# Editing an antibody Fv against the bacterial co-chaperonin GroES

Target, GroES: MKFKPLADRILGKIEEQEQKTESGIIIPDTAKEKPQKAKVEAVGGDVEHVKVGDLVLFAKYSGTELKLNDQDYIILKEDDVLGIFE

Starting Fv, numbered sequentially along each chain: VH: EVQLVQSGAEVKKPGESLKISCKGSGYSFTLHWIGWVRQMPGKGLEWMGIILPLKSSSRYSPSFQGQVTISADKSITTAYLQWSSLKASDTAMYYCARGPSVLSQEDFGLWGQGTLVTVSS VL: DIVMTQTPLSSPVTLGQPASISCRSSQSLKGVLYDNLLSWLQQRPGQPPRLLIYEASNRASGVPDRFSGSGAGTDFTLKISRVEAEDVGVYYCMQDLRLPLTFGGGTKVEIK

The predicted pose of the binder on its target:
Amino acid sequence: MKFKPLADRILGKIEEQEQKTESGIIIPDTAKEKPQKAKVEAVGGDVEHVKVGDLVLFAKYSGTELKLNDQDYIILKEDDVLGIFE
Amino acid sequence: EVQLVQSGAEVKKPGESLKISCKGSGYSFTLHWIGWVRQMPGKGLEWMGIILPLKSSSRYSPSFQGQVTISADKSITTAYLQWSSLKASDTAMYYCARGPSVLSQEDFGLWGQGTLVTVSS
Amino acid sequence: DIVMTQTPLSSPVTLGQPASISCRSSQSLKGVLYDNLLSWLQQRPGQPPRLLIYEASNRASGVPDRFSGSGAGTDFTLKISRVEAEDVGVYYCMQDLRLPLTFGGGTKVEIK
Repeated sequence: MKFKPLADRILGKIEEQEQKTESGIIIPDTAKEKPQKAKVEAVGGDVEHVKVGDLVLFAKYSGTELKLNDQDYIILKEDDVLGIFE
Repeated sequence: EVQLVQSGAEVKKPGESLKISCKGSGYSFTLHWIGWVRQMPGKGLEWMGIILPLKSSSRYSPSFQGQVTISADKSITTAYLQWSSLKASDTAMYYCARGPSVLSQEDFGLWGQGTLVTVSS
Repeated sequence: DIVMTQTPLSSPVTLGQPASISCRSSQSLKGVLYDNLLSWLQQRPGQPPRLLIYEASNRASGVPDRFSGSGAGTDFTLKISRVEAEDVGVYYCMQDLRLPLTFGGGTKVEIK
């Protein structure tokens, strides 16, 4: 069942922003402040700098989307990672 | 003020080279995709390609791959669209547009004023 | 690549009456990371395109509430509840889910 990325690829779980204002009516923020982030769950053998558990930033149009067990993932090359949140 | 300002209209002959510009100001230029759009006289809009200046990563629509070069100069916050040899069929209005950033999901909401390129014998 | 098909090609409308424009995509515009990535643009005569609607149904800043977008998946609609003289122009749908980015063919709205 579990996915193992090859080469310089990483498997990241999509970090979705859930914004619920309690005043109830207000829909999750329609502002576009939604950086594309993924939590790294697995790394390929050639990955040098990204580690499992890292939260990484990537650009739109990068990577390949994947759904596993009803959860949203992305496969990225390490070179497509723009940075790691610390 | 946040804006995209394009270079002025061009009148050219077939076979000449041309490089037109799109200067972004008032925002973090390197963090947003910039796209180029062609509009031939009396016709609709066509995506030519996009670039993310941070990585100098350009992607082209298939009809334009090999036909133009999209580039950016981060030091002067300017994107470029370039032909090595113009054809009469390149006569069109060209727009640049700012796309999503690495920090936000906002789609192509900021557009340049357009650059009219006329190529005639 | 994702083909965007707009109908009608031309929509002559009596001032003050509604207009409705359809956009159909050859593939679903709902992605894992994104909701329906369909935008509507307005191009008034002699002007650059202007973003009206993003993500199928959200009005961009400064866009009057007579403009509304709806739809999901492959079928999308732009509605103008009461057409005004300033609404004359060509309207385009656009997807930015998948490269290459693509536009619909455009719908000309004019006052009859």

All structures and binding outcomes here are predictions, with no measurements behind them.

## Heavy-chain P100N+E106Q and light-chain G31D

Heavy-chain P100N+E106Q with light-chain G31D scored below the starting Fv, which remained the template. Heavy-chain Pro100 had rested against GroES Lys60 and Tyr61, and heavy-chain Glu106 against GroES Lys32, while light-chain Gly31 had grazed GroES Glu65. The mutant could not be placed reliably on the target, so its contacts offered no explanation.

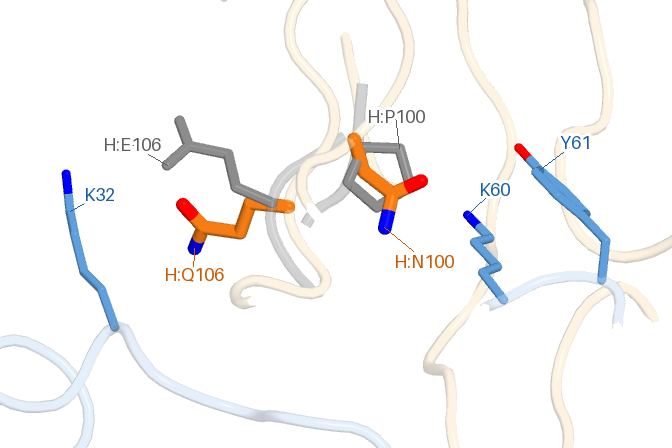
Heavy-chain P100N+E106Q, with old side chains in gray, new ones in orange and GroES Lys32, Lys60 and Tyr61 in blue. The close-ups each come from a single predicted structure, whose polar contacts are dashed; the text follows the consensus of the predictions, so the two can differ.

## Heavy-chain W33F

Heavy-chain W33F was expected to give a stronger binder, and this mutant became the template. The tryptophan had packed against GroES Tyr61; phenylalanine kept that contact and also reached Ala59 and Lys60. The smaller aromatic ring probably fitted more closely against this target loop.

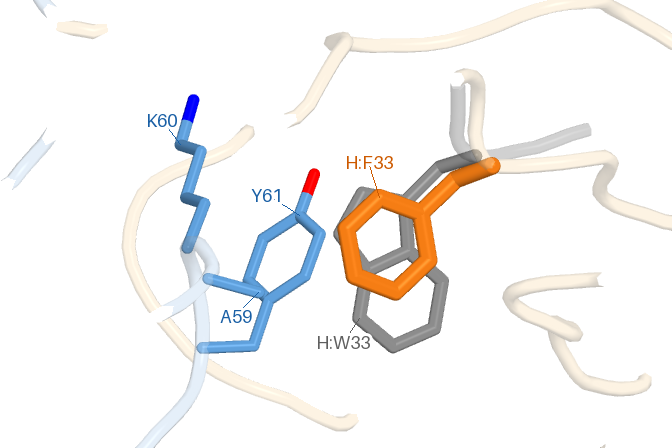
Heavy-chain W33F beside GroES Ala59, Lys60 and Tyr61.

## Light-chain L101G

The light-chain L101G mutant scored below the template and was dropped. Glycine removed the CDR-L3 side chain that had lain against GroES Tyr61, and light-chain Asp96 lost its backbone hydrogen bond to GroES Lys60. New salt bridges, from heavy-chain Lys55 to GroES Asp79 and light-chain Glu55 to GroES Lys34, apparently did not compensate.

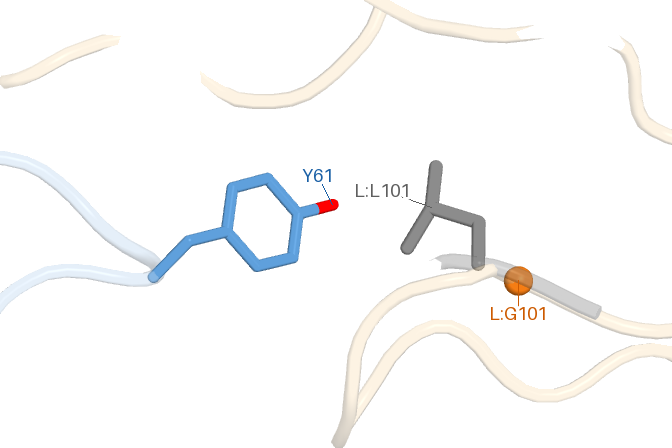
Light-chain L101G beside GroES Tyr61.

## Heavy-chain D107A and light-chain D35E+L37D

Combining heavy-chain D107A with light-chain D35E+L37D gave a mutant that scored above the template, and all three edits were carried forward. Light-chain Leu37 had only brushed GroES Lys60, whereas Asp37 formed a salt bridge with it. Light-chain Asp96 also gained a backbone hydrogen bond to GroES Tyr61. The other edited positions made no lasting contact before or after, so the new charge pair was the likeliest cause, although it was never tested alone.

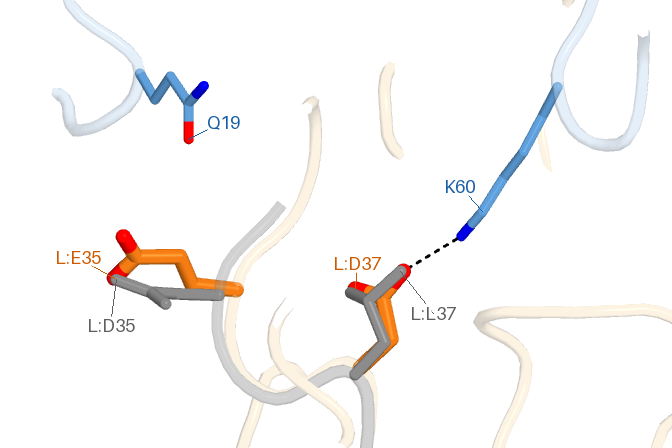
Light-chain D35E+L37D with GroES Gln19 and Lys60.

## Light-chain D96E

Light-chain D96E scored about level with the template, which stayed unchanged. The longer glutamate kept the backbone hydrogen bonds to GroES Lys60 and Tyr61 but gave up the salt bridge to Lys60. Heavy-chain Leu54 gained contact with GroES Leu82, while heavy-chain Pro100 left GroES Tyr61. The lost bridge may have been dispensable because light-chain Asp37 already paired with that lysine.

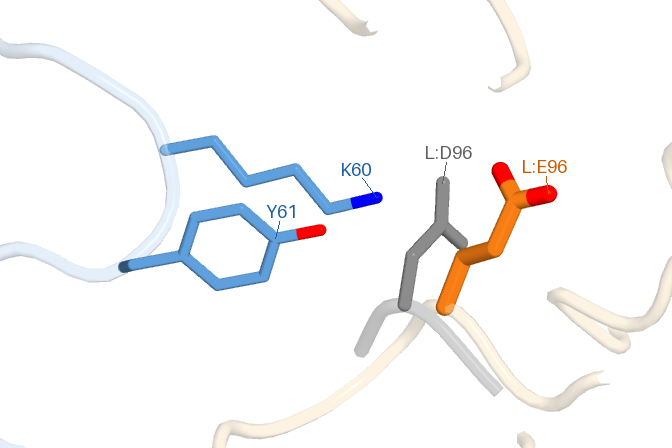
Light-chain D96E with GroES Lys60 and Tyr61.

## Heavy-chain F108L and light-chain D37T+L97Y

A weaker binder was predicted for heavy-chain F108L with light-chain D37T+L97Y, so the template stood. Neutral light-chain Thr37 could not maintain the salt bridge to GroES Lys60, a plausible cause. However, the other edits removed faint contacts with GroES Tyr61, leaving light-chain Tyr97 just grazing GroES Glu65. Heavy-chain Phe33 also lost contact with GroES Lys60, and light-chain Asp96 its backbone bond to GroES Tyr61.

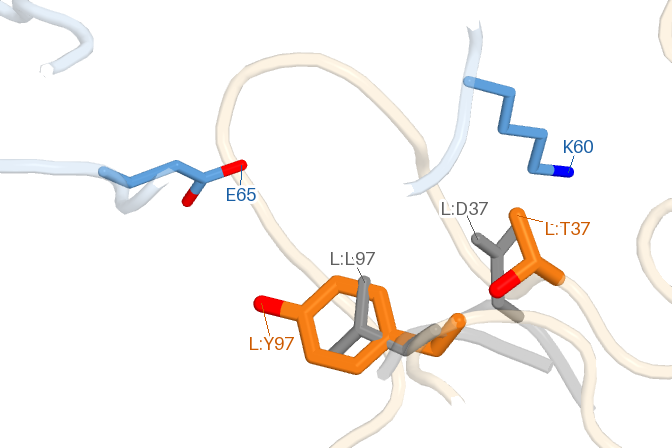
Light-chain D37T+L97Y with GroES Lys60 and Glu65.

## Heavy-chain V102Y

Heavy-chain V102Y scored below the template and was not kept. Valine had packed against GroES Leu82, whereas tyrosine met Leu57 instead, and the backbone bond from light-chain Asp96 to GroES Tyr61 disappeared. The hydrophobic spot at Leu82 seemed better suited to a compact aliphatic side chain than a large ring.

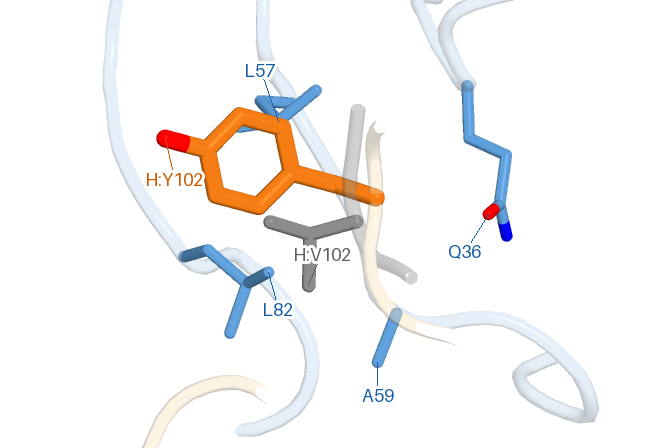
Heavy-chain V102Y among GroES Gln36, Leu57, Ala59 and Leu82.

## Light-chain Y34F+L97S+L101R

With light-chain Y34F+L97S+L101R, the Fv scored far below the template, and the edits were discarded. Lacking a hydroxyl, Phe34 lost the hydrogen bond to GroES Gln36 but still packed there. Ser97 fell out of contact, and Arg101 put a charged side chain against GroES Tyr61, possibly unwelcome so near Lys60. Light-chain Val32 also lost its packing against GroES Ile14, Glu65 and Asp72, although light-chain Leu33 picked up Glu65. The edits' separate effects remained unknown.

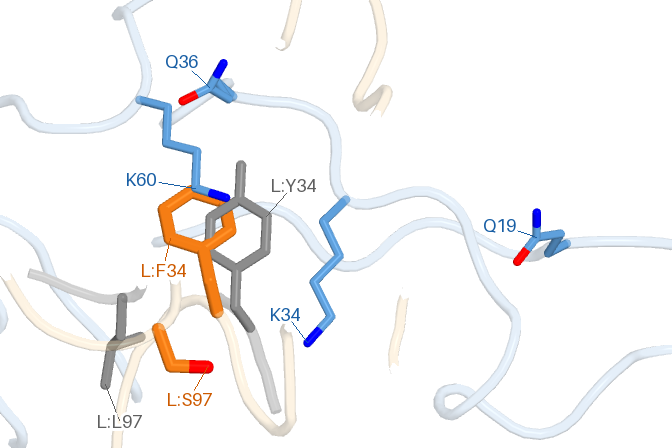
Light-chain Y34F+L97S with GroES Gln19, Lys34, Gln36 and Lys60.

## Heavy-chain K55Y+R59W and light-chain R98H

The mutant carrying heavy-chain K55Y+R59W and light-chain R98H was expected to be a much weaker binder and was set aside. Heavy-chain Lys55 had made a salt bridge to GroES Asp79 and a hydrogen bond to its backbone; tyrosine bonded to the Leu82 backbone instead. Heavy-chain Trp59 lost the arginine's bond to the GroES Tyr61 backbone, and light-chain His98 lost the salt bridge to GroES Glu65. Removing these long, basic side chains together probably cost too much polar pairing.

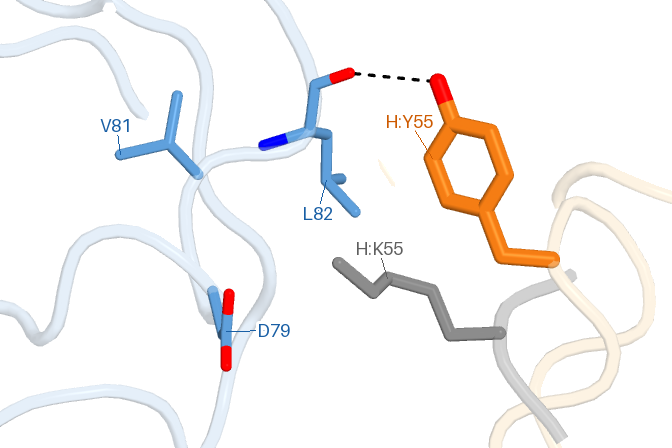
Heavy-chain K55Y beside GroES Asp79, Val81 and Leu82.

## Light-chain V32I+Y34K+D96E

Light-chain V32I+Y34K+D96E scored above the template and replaced it. The larger Ile32 retained GroES Ile14 and Glu65, left Asp72, and added Gln36 and Phe58. Light-chain Lys34 traded the tyrosine's contacts with GroES Gln36 and Lys60 for a salt bridge to Asp72. Heavy-chain Gln105 now packed against GroES Gln36 and bonded to the GroES Lys34 backbone. Since D96E alone had been neutral, the gain probably involved the added packing, the new charge pair or both.

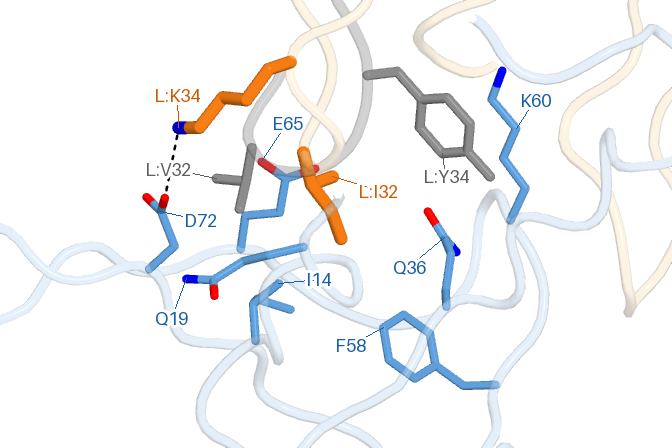
Light-chain V32I+Y34K with GroES Ile14, Gln36, Phe58, Glu65 and Asp72.

## Heavy-chain H32Y

Predicted binding was essentially unchanged by heavy-chain H32Y, and the edit was not adopted. Neither histidine nor tyrosine made a persistent contact with GroES from this CDR-H1 position, consistent with the neutral result.

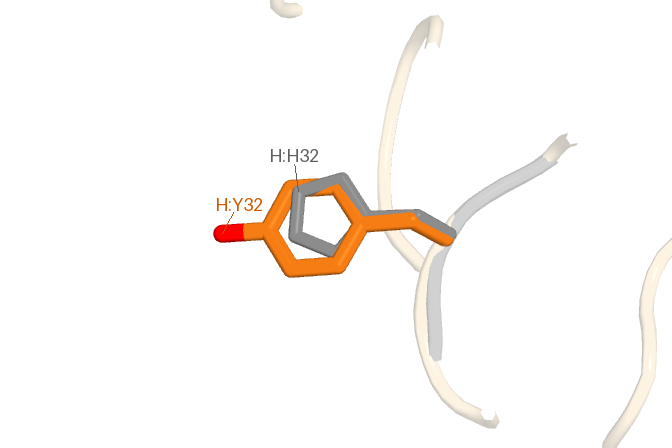
Heavy-chain H32Y, with no GroES residue near enough to draw.

## Heavy-chain V102I and light-chain E35W+E96R

Heavy-chain V102I with light-chain E35W+E96R scored below the template, which was retained. Heavy-chain Ile102 still met GroES Leu82, and light-chain Trp35 gained contacts with GroES Asp29 and Lys34. Light-chain Arg96, however, brought a positive charge close to GroES Lys60 and lost the backbone bond to it. Repulsion was a likely cause, though heavy-chain Ile50 and Gln105 also lost packing against GroES Tyr61 and Gln36, respectively.

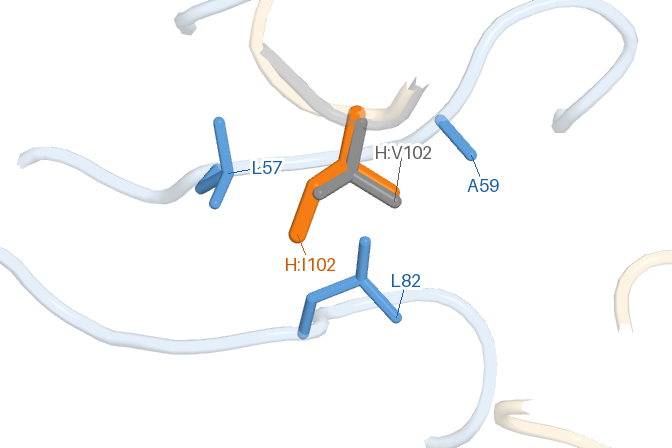
Heavy-chain V102I with GroES Leu57, Ala59 and Leu82.

## Heavy-chain S104Y

The heavy-chain S104Y mutant was expected to be a weaker binder and went no further. Serine had lightly touched GroES Lys32 and Lys34, while tyrosine lay against Glu33. These contacts did not explain the decline.

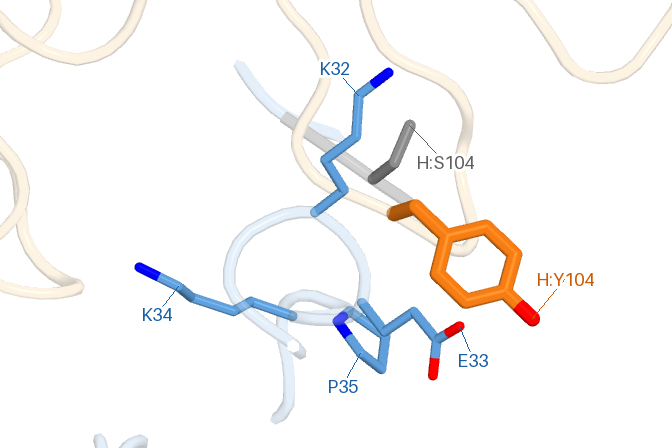
Heavy-chain S104Y alongside GroES Lys32, Glu33, Lys34 and Pro35.

## Heavy-chain L103K and light-chain E35R+R98S

Heavy-chain L103K with light-chain E35R+R98S scored below the template and was dropped. Heavy-chain Lys103 preserved the main-chain hydrogen bond with GroES Lys34 and added contact with Glu33. Light-chain Ser98, like the arginine, only skimmed GroES Tyr61. Light-chain Arg35 sat near GroES Lys34, suggesting charge repulsion, and light-chain Ile32 lost contact with GroES Phe58.

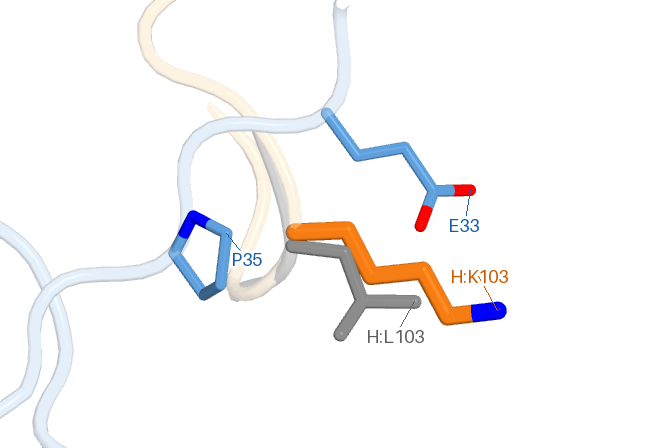
Heavy-chain L103K beside GroES Glu33 and Pro35.

## Heavy-chain L103G and light-chain Y54F+L99F

A far weaker binder was predicted for heavy-chain L103G with light-chain Y54F+L99F, and the template was kept. Heavy-chain Gly103 still made the main-chain bond with GroES Lys34, and light-chain position 54 had no stable contact either way. Light-chain Phe99 only grazed GroES Tyr61, where leucine had packed. That loss and a more flexible CDR-H3 may have contributed, but the contacts did not fully explain so large a drop.

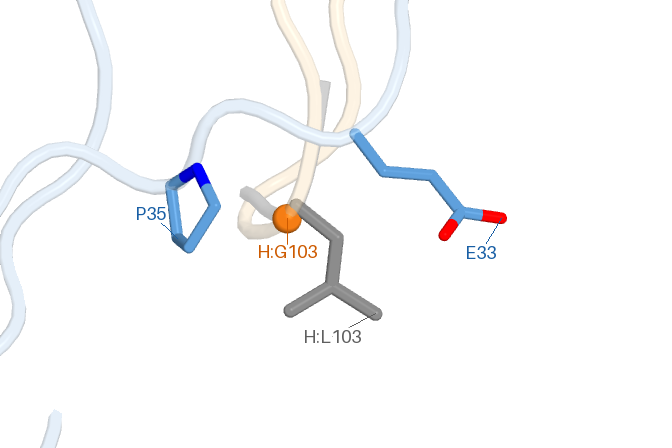
Heavy-chain L103G beside GroES Glu33 and Pro35.

## The final design and what GroES favors

The best design combined heavy-chain W33F+D107A with light-chain V32I+Y34K+D35E+L37D+D96E. It scored far above the starting Fv, and its interface was predicted with moderate confidence.

Final Fv: VH: EVQLVQSGAEVKKPGESLKISCKGSGYSFTLHFIGWVRQMPGKGLEWMGIILPLKSSSRYSPSFQGQVTISADKSITTAYLQWSSLKASDTAMYYCARGPSVLSQEAFGLWGQGTLVTVSS VL: DIVMTQTPLSSPVTLGQPASISCRSSQSLKGILKENDLSWLQQRPGQPPRLLIYEASNRASGVPDRFSGSGAGTDFTLKISRVEAEDVGVYYCMQELRLPLTFGGGTKVEIK

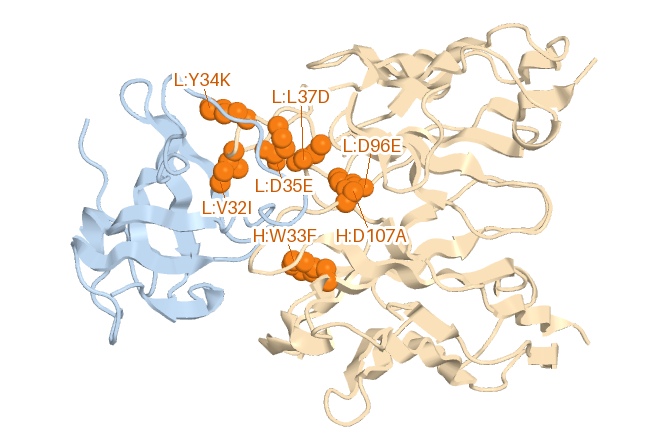
The final complex, with GroES in pale blue, the Fv in pale orange and side chains that differ from the start as orange spheres.

The predictions favored a binder centered on GroES Lys60 and Tyr61. The tyrosine suited hydrophobic neighbors: heavy-chain Phe33, preferred over tryptophan, heavy-chain Ile50, and light-chain Leu99 and Leu101. The lysine suited acidic ones, with a salt bridge from light-chain Asp37 and either aspartate or glutamate at light-chain position 96, plus packing from heavy-chain Pro100.

Around that center, the favored design placed light-chain Ile32 against GroES Ile14 and Phe58, and compact heavy-chain Val102 against GroES Leu82. Basic side chains had specific partners: light-chain Lys34 paired with GroES Asp72, while heavy-chain Lys55 and Arg59 bonded to the target backbone at Asp79 and Tyr61. GroES Lys34 was held by light-chain Glu55 and by hydrogen bonds from heavy-chain Leu103 and Gln105.

Single edits argued against glycine at light-chain position 101 and tyrosine at heavy-chain positions 102 and 104. Less directly, combined edits argued against putting positive charge near GroES Lys60 or Lys34, neutralizing light-chain Asp37, or exchanging the basic CDR-H2 residues for aromatic ones.